The starting design is a 64-residue minibinder, modelled against a bacterial MPN domain-containing protein.

Starting design: QNYGFPLEDVRFILKTLKRGIPFYKRKIRNGFGDDRENRAMLRKLKRERRDLREDRARLIREQQ

Target: MPVTQQTLALPRPLVNKILAHAQQNADIEVCGLIGNNALEGKEYYSINNISDDPACHFLMDAPEQIKAMKKMREKQQTLYAIVHSHPTADAKPSQLDIKESAYKDAYYIIISLNTKGVLEMRAYIQQEDSMKEIELLLEDS

The two are predicted to dock like this:
């Protein structure tokens, strides 16, 4: 059964914001959301991780998530992607990441800080019992 | 103000609230942070959970 690989293109300034968030909090998983408006582009919303075990799990702070999603509605954005980082693991979804995914039509972006000199960022789409990696391209501006 | 979340957004927020409300209950129980602010936030989150559950039910009926 063929599965056609999709390509996700992200503006470099957006990617830089996400990477800065992860690097500024390198000992824990960071998380956030990307909203999209076809006319105005993509916006990153950083959200505090309130997990009891933040080195290897994330749980979005509910007040901040709700505030971000209300702002997306106010700006006519839709939820485009869910982002989190792995301080020491590869940029691959864990079994918990797959189990806890809650949004079928969003992209999932995982950043690994376990690489020397180059941050690893990968993108996924949710499938029934897994996540499928898709191609990630960086765009200027 | 009522922003009219689509069903997938409602489900996503409700899943976060399932663990987020207990988090604020623990902050209050353990005395972490400002007690008045934490209790106000917990009341707000419980109200939003109730409203979102009603929205979820309505949105599911509208798909049928």
């Amino acid at each position: 059964m063929p599965v056609t690989q999709q390509t996700l293109a992200l503006p470099r300034p957006l990617v830089n914001k996400i990477l800065a968030h992860a690097q500024q909090n390198a000992d824990i998983e960071v998380c956030g959301l990307i909203g999209n408006n076809a006319l105005e582009g993509k916006e990153y919303y950083s959200i505090n991780n309130i997990s009891d075990d933040p080195a290897c799990h994330f749980l979005m702070d509910a007040p901040e998530q709700i505030k971000a999603m209300k702002k997306m509605r106010e700006k006519q954005q839709t939820l485009y992607a869910i982002v989190h980082s792995h301080p020491t693991a590869d940029a691959k979804p864990s079994q918990l990441d797959i189990k806890e995914s809650a949004y079928k039509d969003a992209y999932y972006i995982i950043i690994s800080l376990n690489t020397k000199g180059v941050l690893e960022m990968r993108a996924y789409i949710q499938q029934e019992d897994s996540m499928k990696e898709i191609e990630l391209l960086l765009e200027d501006s | 103000q009522n922003y009219g979340f689509p069903l997938e957004d409602v489900r996503f927020i409700l899943k976060t609230l399932k663990r987020g409300i207990p988090f604020y209950k623990r902050k209050i129980r353990n005395g972490f942070g400002d007690d008045r602010e934490n209790r106000a936030m917990l009341r707000k989150l419980k109200r939003e959970r109730r409203d979102l559950r009603e929205d979820r039910a309505r949105l599911i009926r509208e798909q049928q």

The binder's opening loop lays F5 against target M69, K70 and R73. Its first helix sets F12 among target L33, L79, I82 and Y103, rests I13 on target I66 and M69, and hydrogen-bonds through T16 to target Q65. Its second helix covers target P63 and I66. All structures and changes in binding here come from computation, not measurement.

Q: What happens with I13S and G20I, both in the first helix?

A: The design underperforms the start by a wide margin in silico. Serine only grazes target Q65 and I66, giving up isoleucine's hydrophobic packing. Binder I20 adds contact with target L59 and A62. The lost packing is a likely cause, though the swaps are not separated.

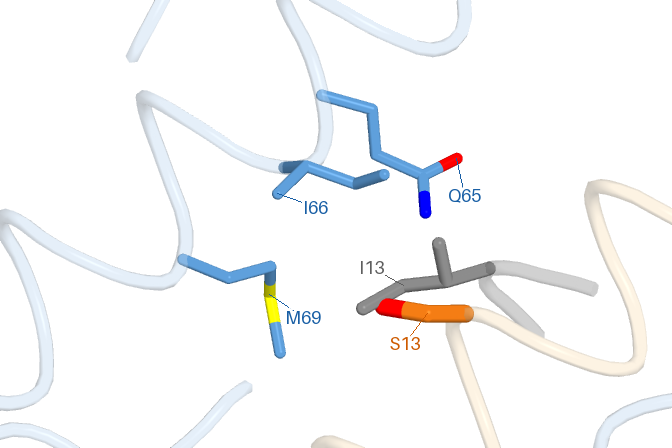
I13S beside target Q65, I66 and M69, with the old side chain gray, the new one orange and target residues blue. Throughout, dashed lines are the polar contacts of just the one model drawn; the description keeps to bonds found in a majority of the models.

Q: How does E48L, in the second helix, fare?

A: The modelled interaction gets stronger, making this the best design so far, and L48 is carried forward. Glutamate packs against target I66 and forms a salt bridge with K70, while leucine keeps only the packing. A nonpolar neighbour for target I66 seems worth more than the charge pair.

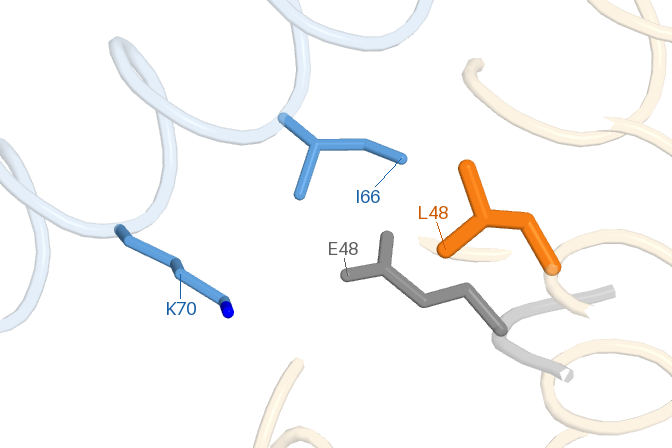
E48L with target I66 and K70.

Q: What about F5D in the opening loop with R26G in the first helix?

A: The modelled interaction gets much weaker. Aspartate loses the ring's contacts with target I66, M69, K70 and R73, and glycine drops the salt bridge to target D52. Either loss could matter.

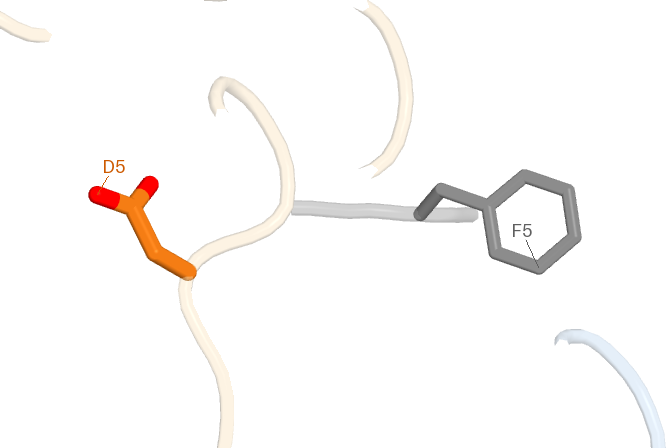
F5D, with the old binder laid onto the new pose and no target residue near enough to draw.

Q: Does K15L, in the first helix, make a difference?

A: The design performs about the same in silico and is not kept. Lysine's hydrogen bonds to the backbone of target K99 and S101 give way to leucine packing against A102 and Y103, apparently an even trade.

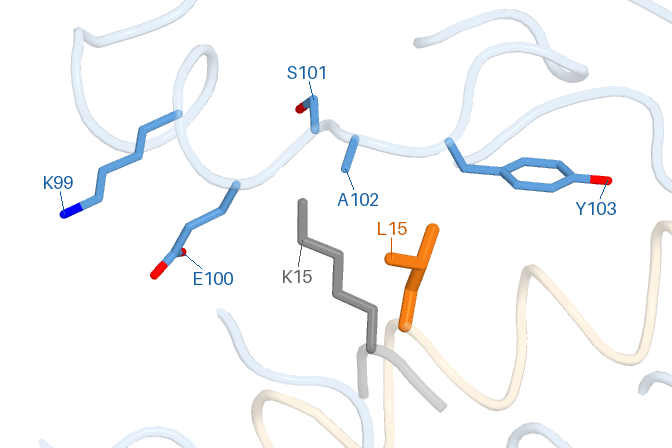
K15L with target K99 through Y103.

Q: What comes of F5I together with M41L in the second helix?

A: This design badly underperforms in silico. Isoleucine retains only target R73 of the ring's partners, while leucine meets target P63 as methionine does. The shorter, branched side chain at position 5 probably cannot span the target helix, though M41L may contribute.

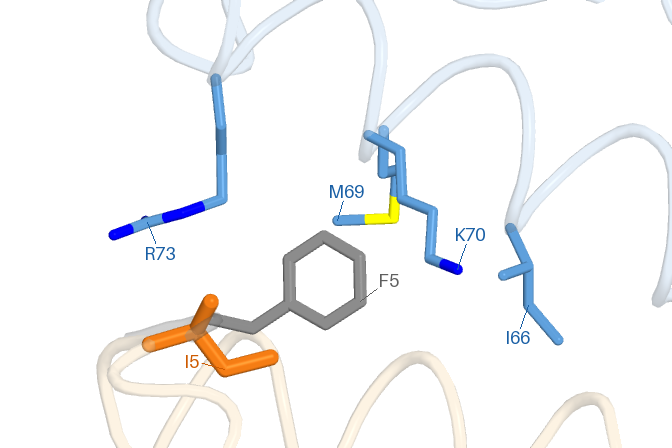
F5I with target I66, M69, K70 and R73.

Q: And F5D alone?

A: The modelled interaction gets far weaker, so this swap does the damage even without R26G. Aspartate merely brushes target Y103, and binder G4 and P6 lose hold of target R73. The ring appears to anchor the loop on a nonpolar surface that a short, charged group suits poorly.

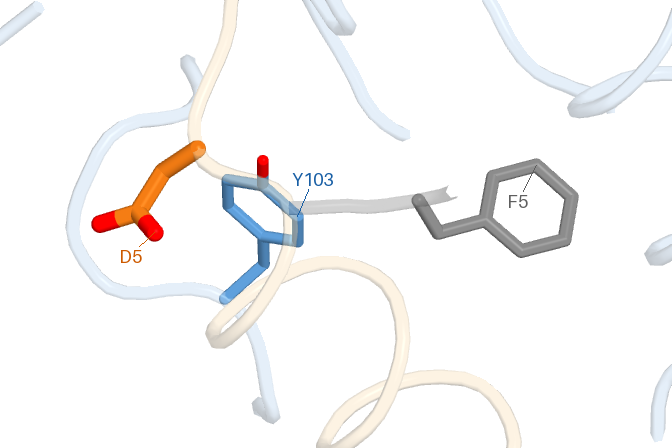
F5D with target Y103, the old binder laid onto the new pose.

Q: How do E8L and F23Y, both in the first helix, compare?

A: They underperform the best design so far in silico. Leucine removes a like charge near target D105 and packs against Y103, K104 and D105. Tyrosine keeps target I50 and D52 but loses L59. That lost hydrophobic contact may outweigh the charge relief, but neither swap is isolated.

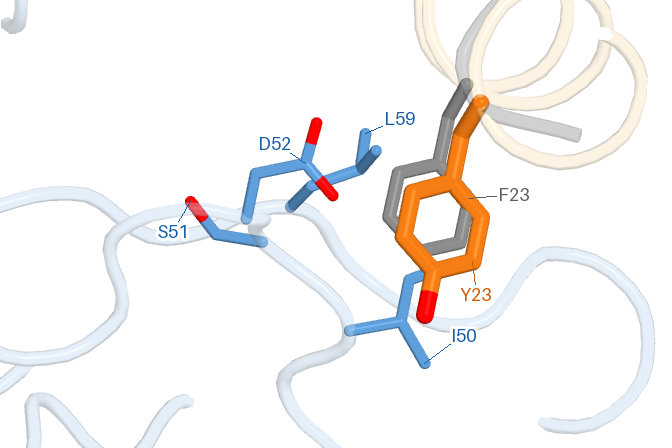
F23Y with target I50, S51, D52 and L59.

Q: What do D9S and F12W do in the first helix?

A: The modelled interaction weakens sharply. Serine scarcely reaches target M69 and Y103 and loses aspartate's hydrogen bond to the latter. Tryptophan occupies much the same hydrophobic patch as phenylalanine, while binder F5 and P6 leave target R73. Lost contact at 9 or excess bulk at 12 could be responsible.

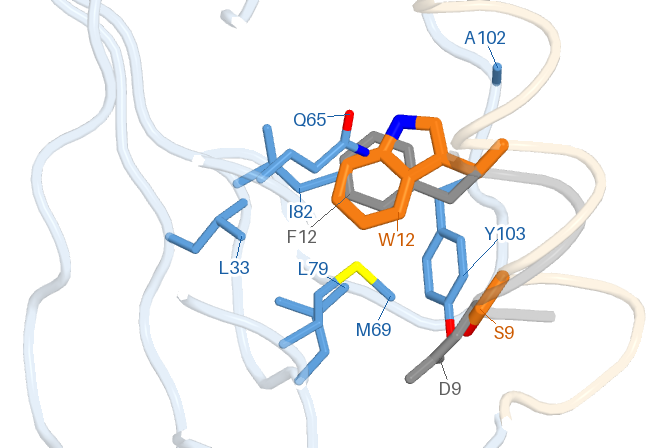
F12W and D9S with target L33, M69, L79, I82 and Y103.

Q: What is the effect of I13Y?

A: The design underperforms heavily in silico. Its placement is too uncertain to assign new contacts. Isoleucine fits against target I66 and M69, where there may be no room for a large ring.

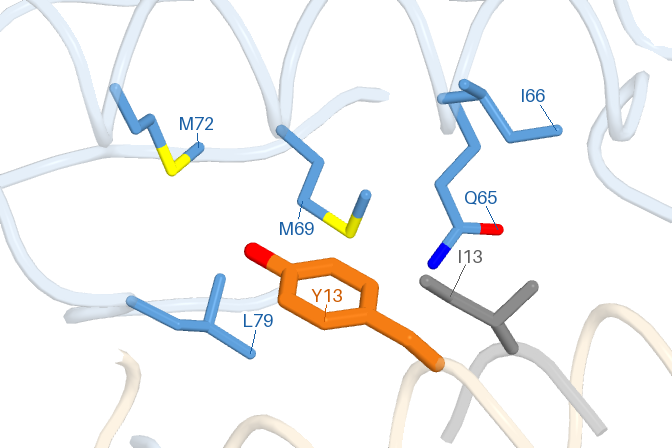
I13Y with target Q65, I66, M69, M72 and L79.

Q: How does D9L fare alongside M41F?

A: The modelled interaction gets weaker. Leucine still touches target Y103 but loses the hydrogen bond to it and the contact with M69. Phenylalanine stays on target P63. Hydrophobicity alone may not suffice at position 9, although M41F could share the blame.

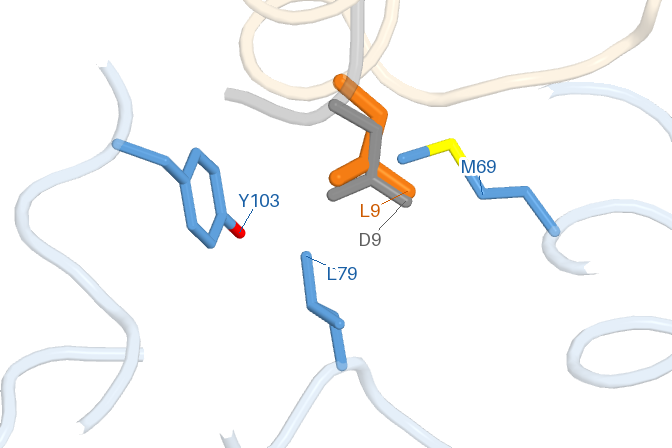
D9L with target M69, L79 and Y103.

Q: What follows from E8P and D9W, near the start of the first helix?

A: The design outperforms the best design so far in silico, and both swaps are carried forward. Tryptophan keeps aspartate's contacts with target M69 and Y103, including the hydrogen bond, and adds M72, R73, T78 and L79. Its broad ring plausibly fills the space between the target's helix and strand. Proline, often comfortable in a helix's first turn, stays on target Y103 and removes the like charge near D105. Either swap or both may supply the gain.

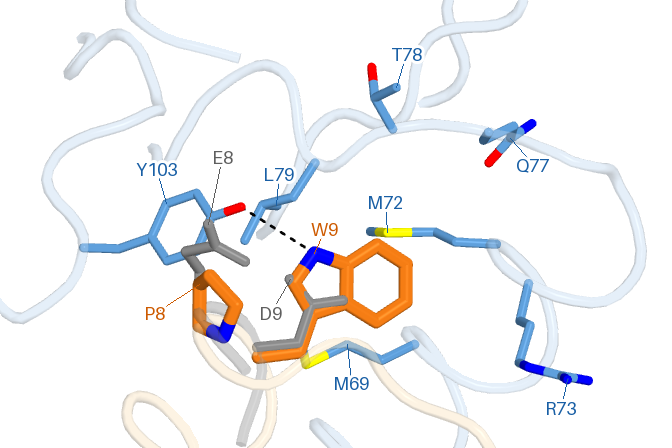
D9W and E8P with target M69, M72, R73, T78, L79 and Y103.

Q: What if W9Y is combined with T16I, further along that helix?

A: A much weaker modelled interaction results. Tyrosine hydrogen-bonds to the backbone of target L79 but misses M72, R73 and T78. Isoleucine keeps target M60, losing A62 and threonine's hydrogen bond to Q65. Both the smaller ring and the missing threonine hydroxyl may be costly.

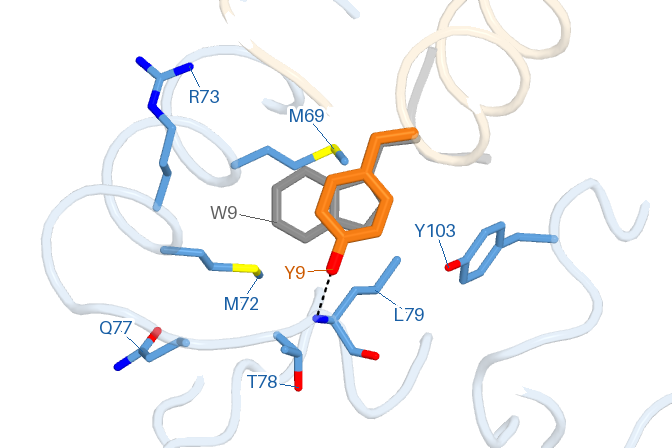
W9Y with target M69, M72, R73, T78, L79 and Y103.

Q: Where do F12L and K15M leave the design?

A: It is roughly level in silico, and neither swap is kept. Leucine holds target I82 and Y103 but lets go of L33, L79 and A102. Methionine adds target Y103 to lysine's contact with A102. Either a smaller hydrophobic residue suffices at 12, or methionine compensates.

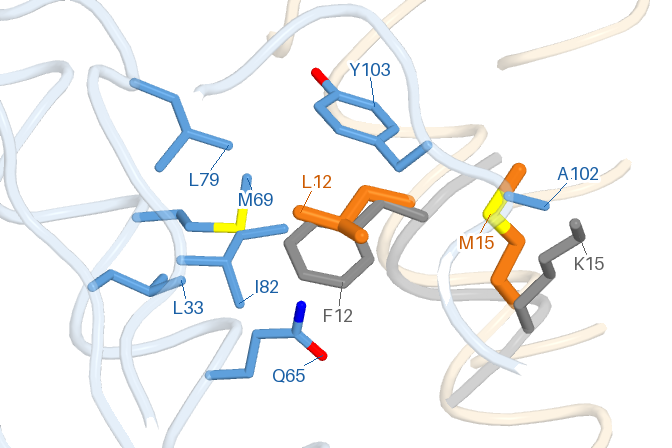
F12L and K15M with target L33, L79, I82, A102 and Y103.

Q: What about Y3E in the opening loop with T16Y?

A: The modelled interaction gets far weaker. Glutamate abandons target I66 and K70. Tyrosine at 16 reaches target F58, L59 and A102 but loses A62 and the hydrogen bond to Q65. T16I loses these too, suggesting that threonine's fit matters, though each design carries another swap.

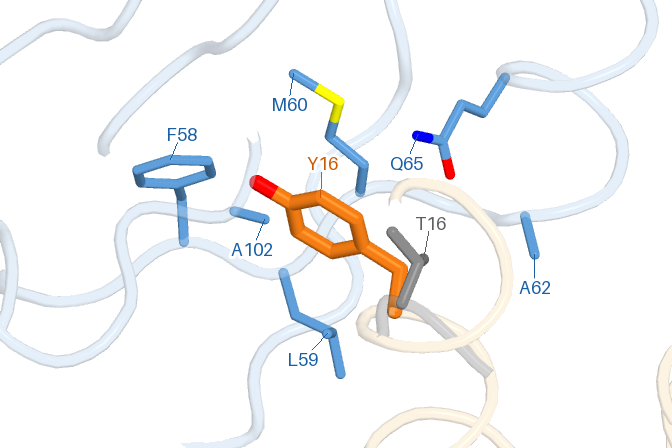
T16Y with target F58, L59, M60, A62, Q65 and A102.

Q: How do F5M and M41Q perform?

A: The modelled interaction is about unchanged, and the best design so far stands. Methionine retains target M69 and K70 while losing I66 and R73, and glutamine leaves target P63. A long, flexible nonpolar chain seems able to stand in for the ring, and position 41's contact looks dispensable.

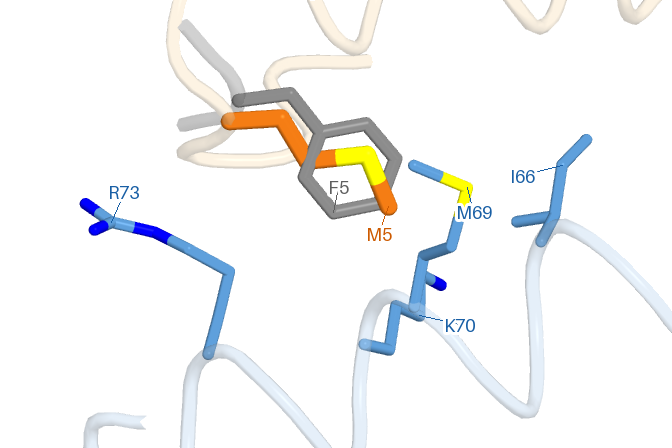
F5M with target I66, M69, K70 and R73.

Q: What happens with F5Q and F23D?

A: In silico, the design underperforms greatly, and no reliable arrangement emerges from which to read contacts. Polar groups replace rings that lie against the target helix around M69 and the target loop at I50, so lost hydrophobic packing is a reasonable guess.

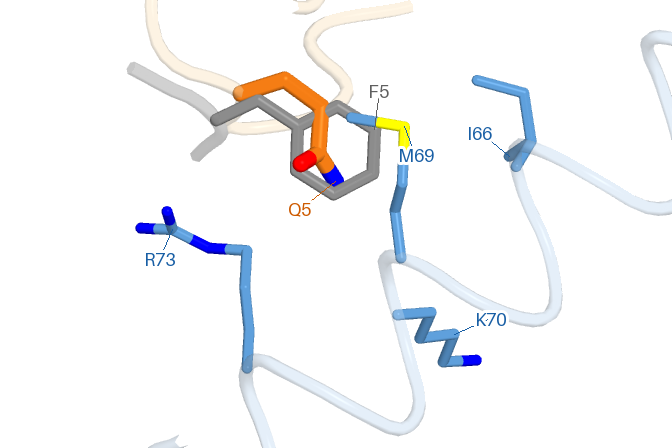
F5Q with target I66, M69, K70 and R73.

Q: Does F32I, in the loop between the helices, alter anything?

A: The design essentially ties in silico and is set aside. Neither side chain makes lasting contact with the target, which probably explains the indifference.

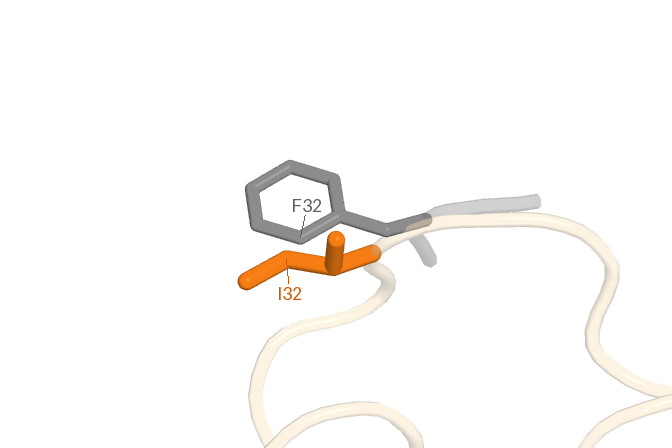
F32I, with no target residue close enough to draw.

Q: What does K15A do?

A: The modelled interaction holds about steady, and lysine stays. Alanine hardly reaches target A102, lysine's packing partner. Together with the leucine and methionine designs, this suggests that position 15 contributes little.

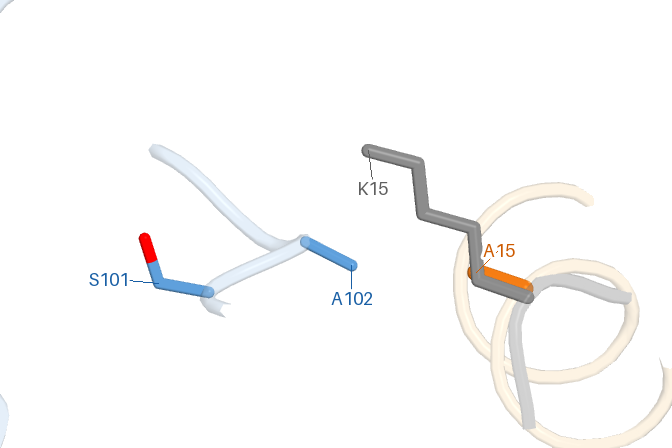
K15A with target S101 and A102.

Q: How does L17M in the first helix fare with L48W in the second?

A: The pair underperforms in silico. Methionine keeps target A62, and tryptophan adds target P63 to leucine's contact with I66. However, binder Y3 loses target I66 and binder K44 loses target P63, so the bulky ring may displace its neighbours. An effect of L17M cannot be excluded.

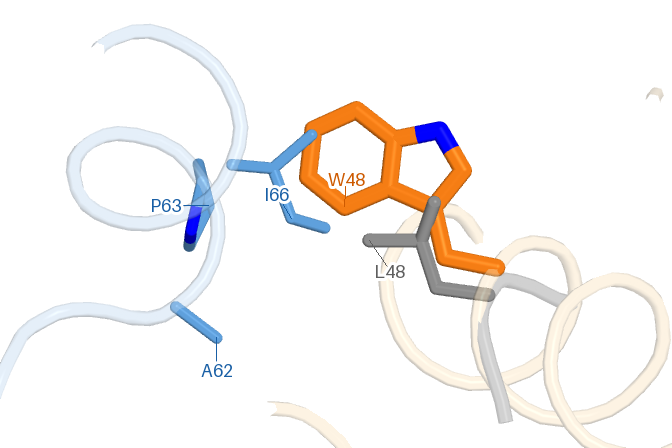
L48W with target A62, P63 and I66.

The best design overall carries E8P, D9W and E48L. It far outperforms the start in silico, and its interface is predicted with confidence.

Final design: QNYGFPLPWVRFILKTLKRGIPFYKRKIRNGFGDDRENRAMLRKLKRLRRDLREDRARLIREQQ

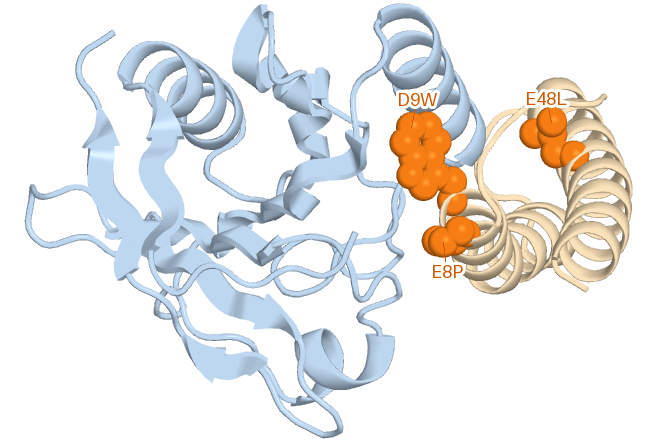
The whole final complex, with the target pale blue, the binder pale orange and side chains that differ from the start as orange spheres.

The predictions favor a binder that covers the target's surface from I66 and M69 across to L79 and Y103 with well-fitted nonpolar side chains. On the binder, that means phenylalanine or methionine at 5, tryptophan at 9 alongside proline at 8, phenylalanine or perhaps leucine at 12, isoleucine at 13 and leucine at 48. They also appear to favor threonine at 16, hydrogen-bonded to target Q65. Binder R19 and R26 form salt bridges to target E100 and D52, though their individual worth is untested. Binder positions 15 and 32 look tolerant.

The clearest things to avoid are aspartate at 5 and tyrosine at 13. Paired swaps also cast doubt on isoleucine or glutamine at 5, smaller side chains at 9, serine at 13, replacing threonine at 16, and tryptophan at 12 or 48. In these models, extra bulk seems to help only where the target has room for it.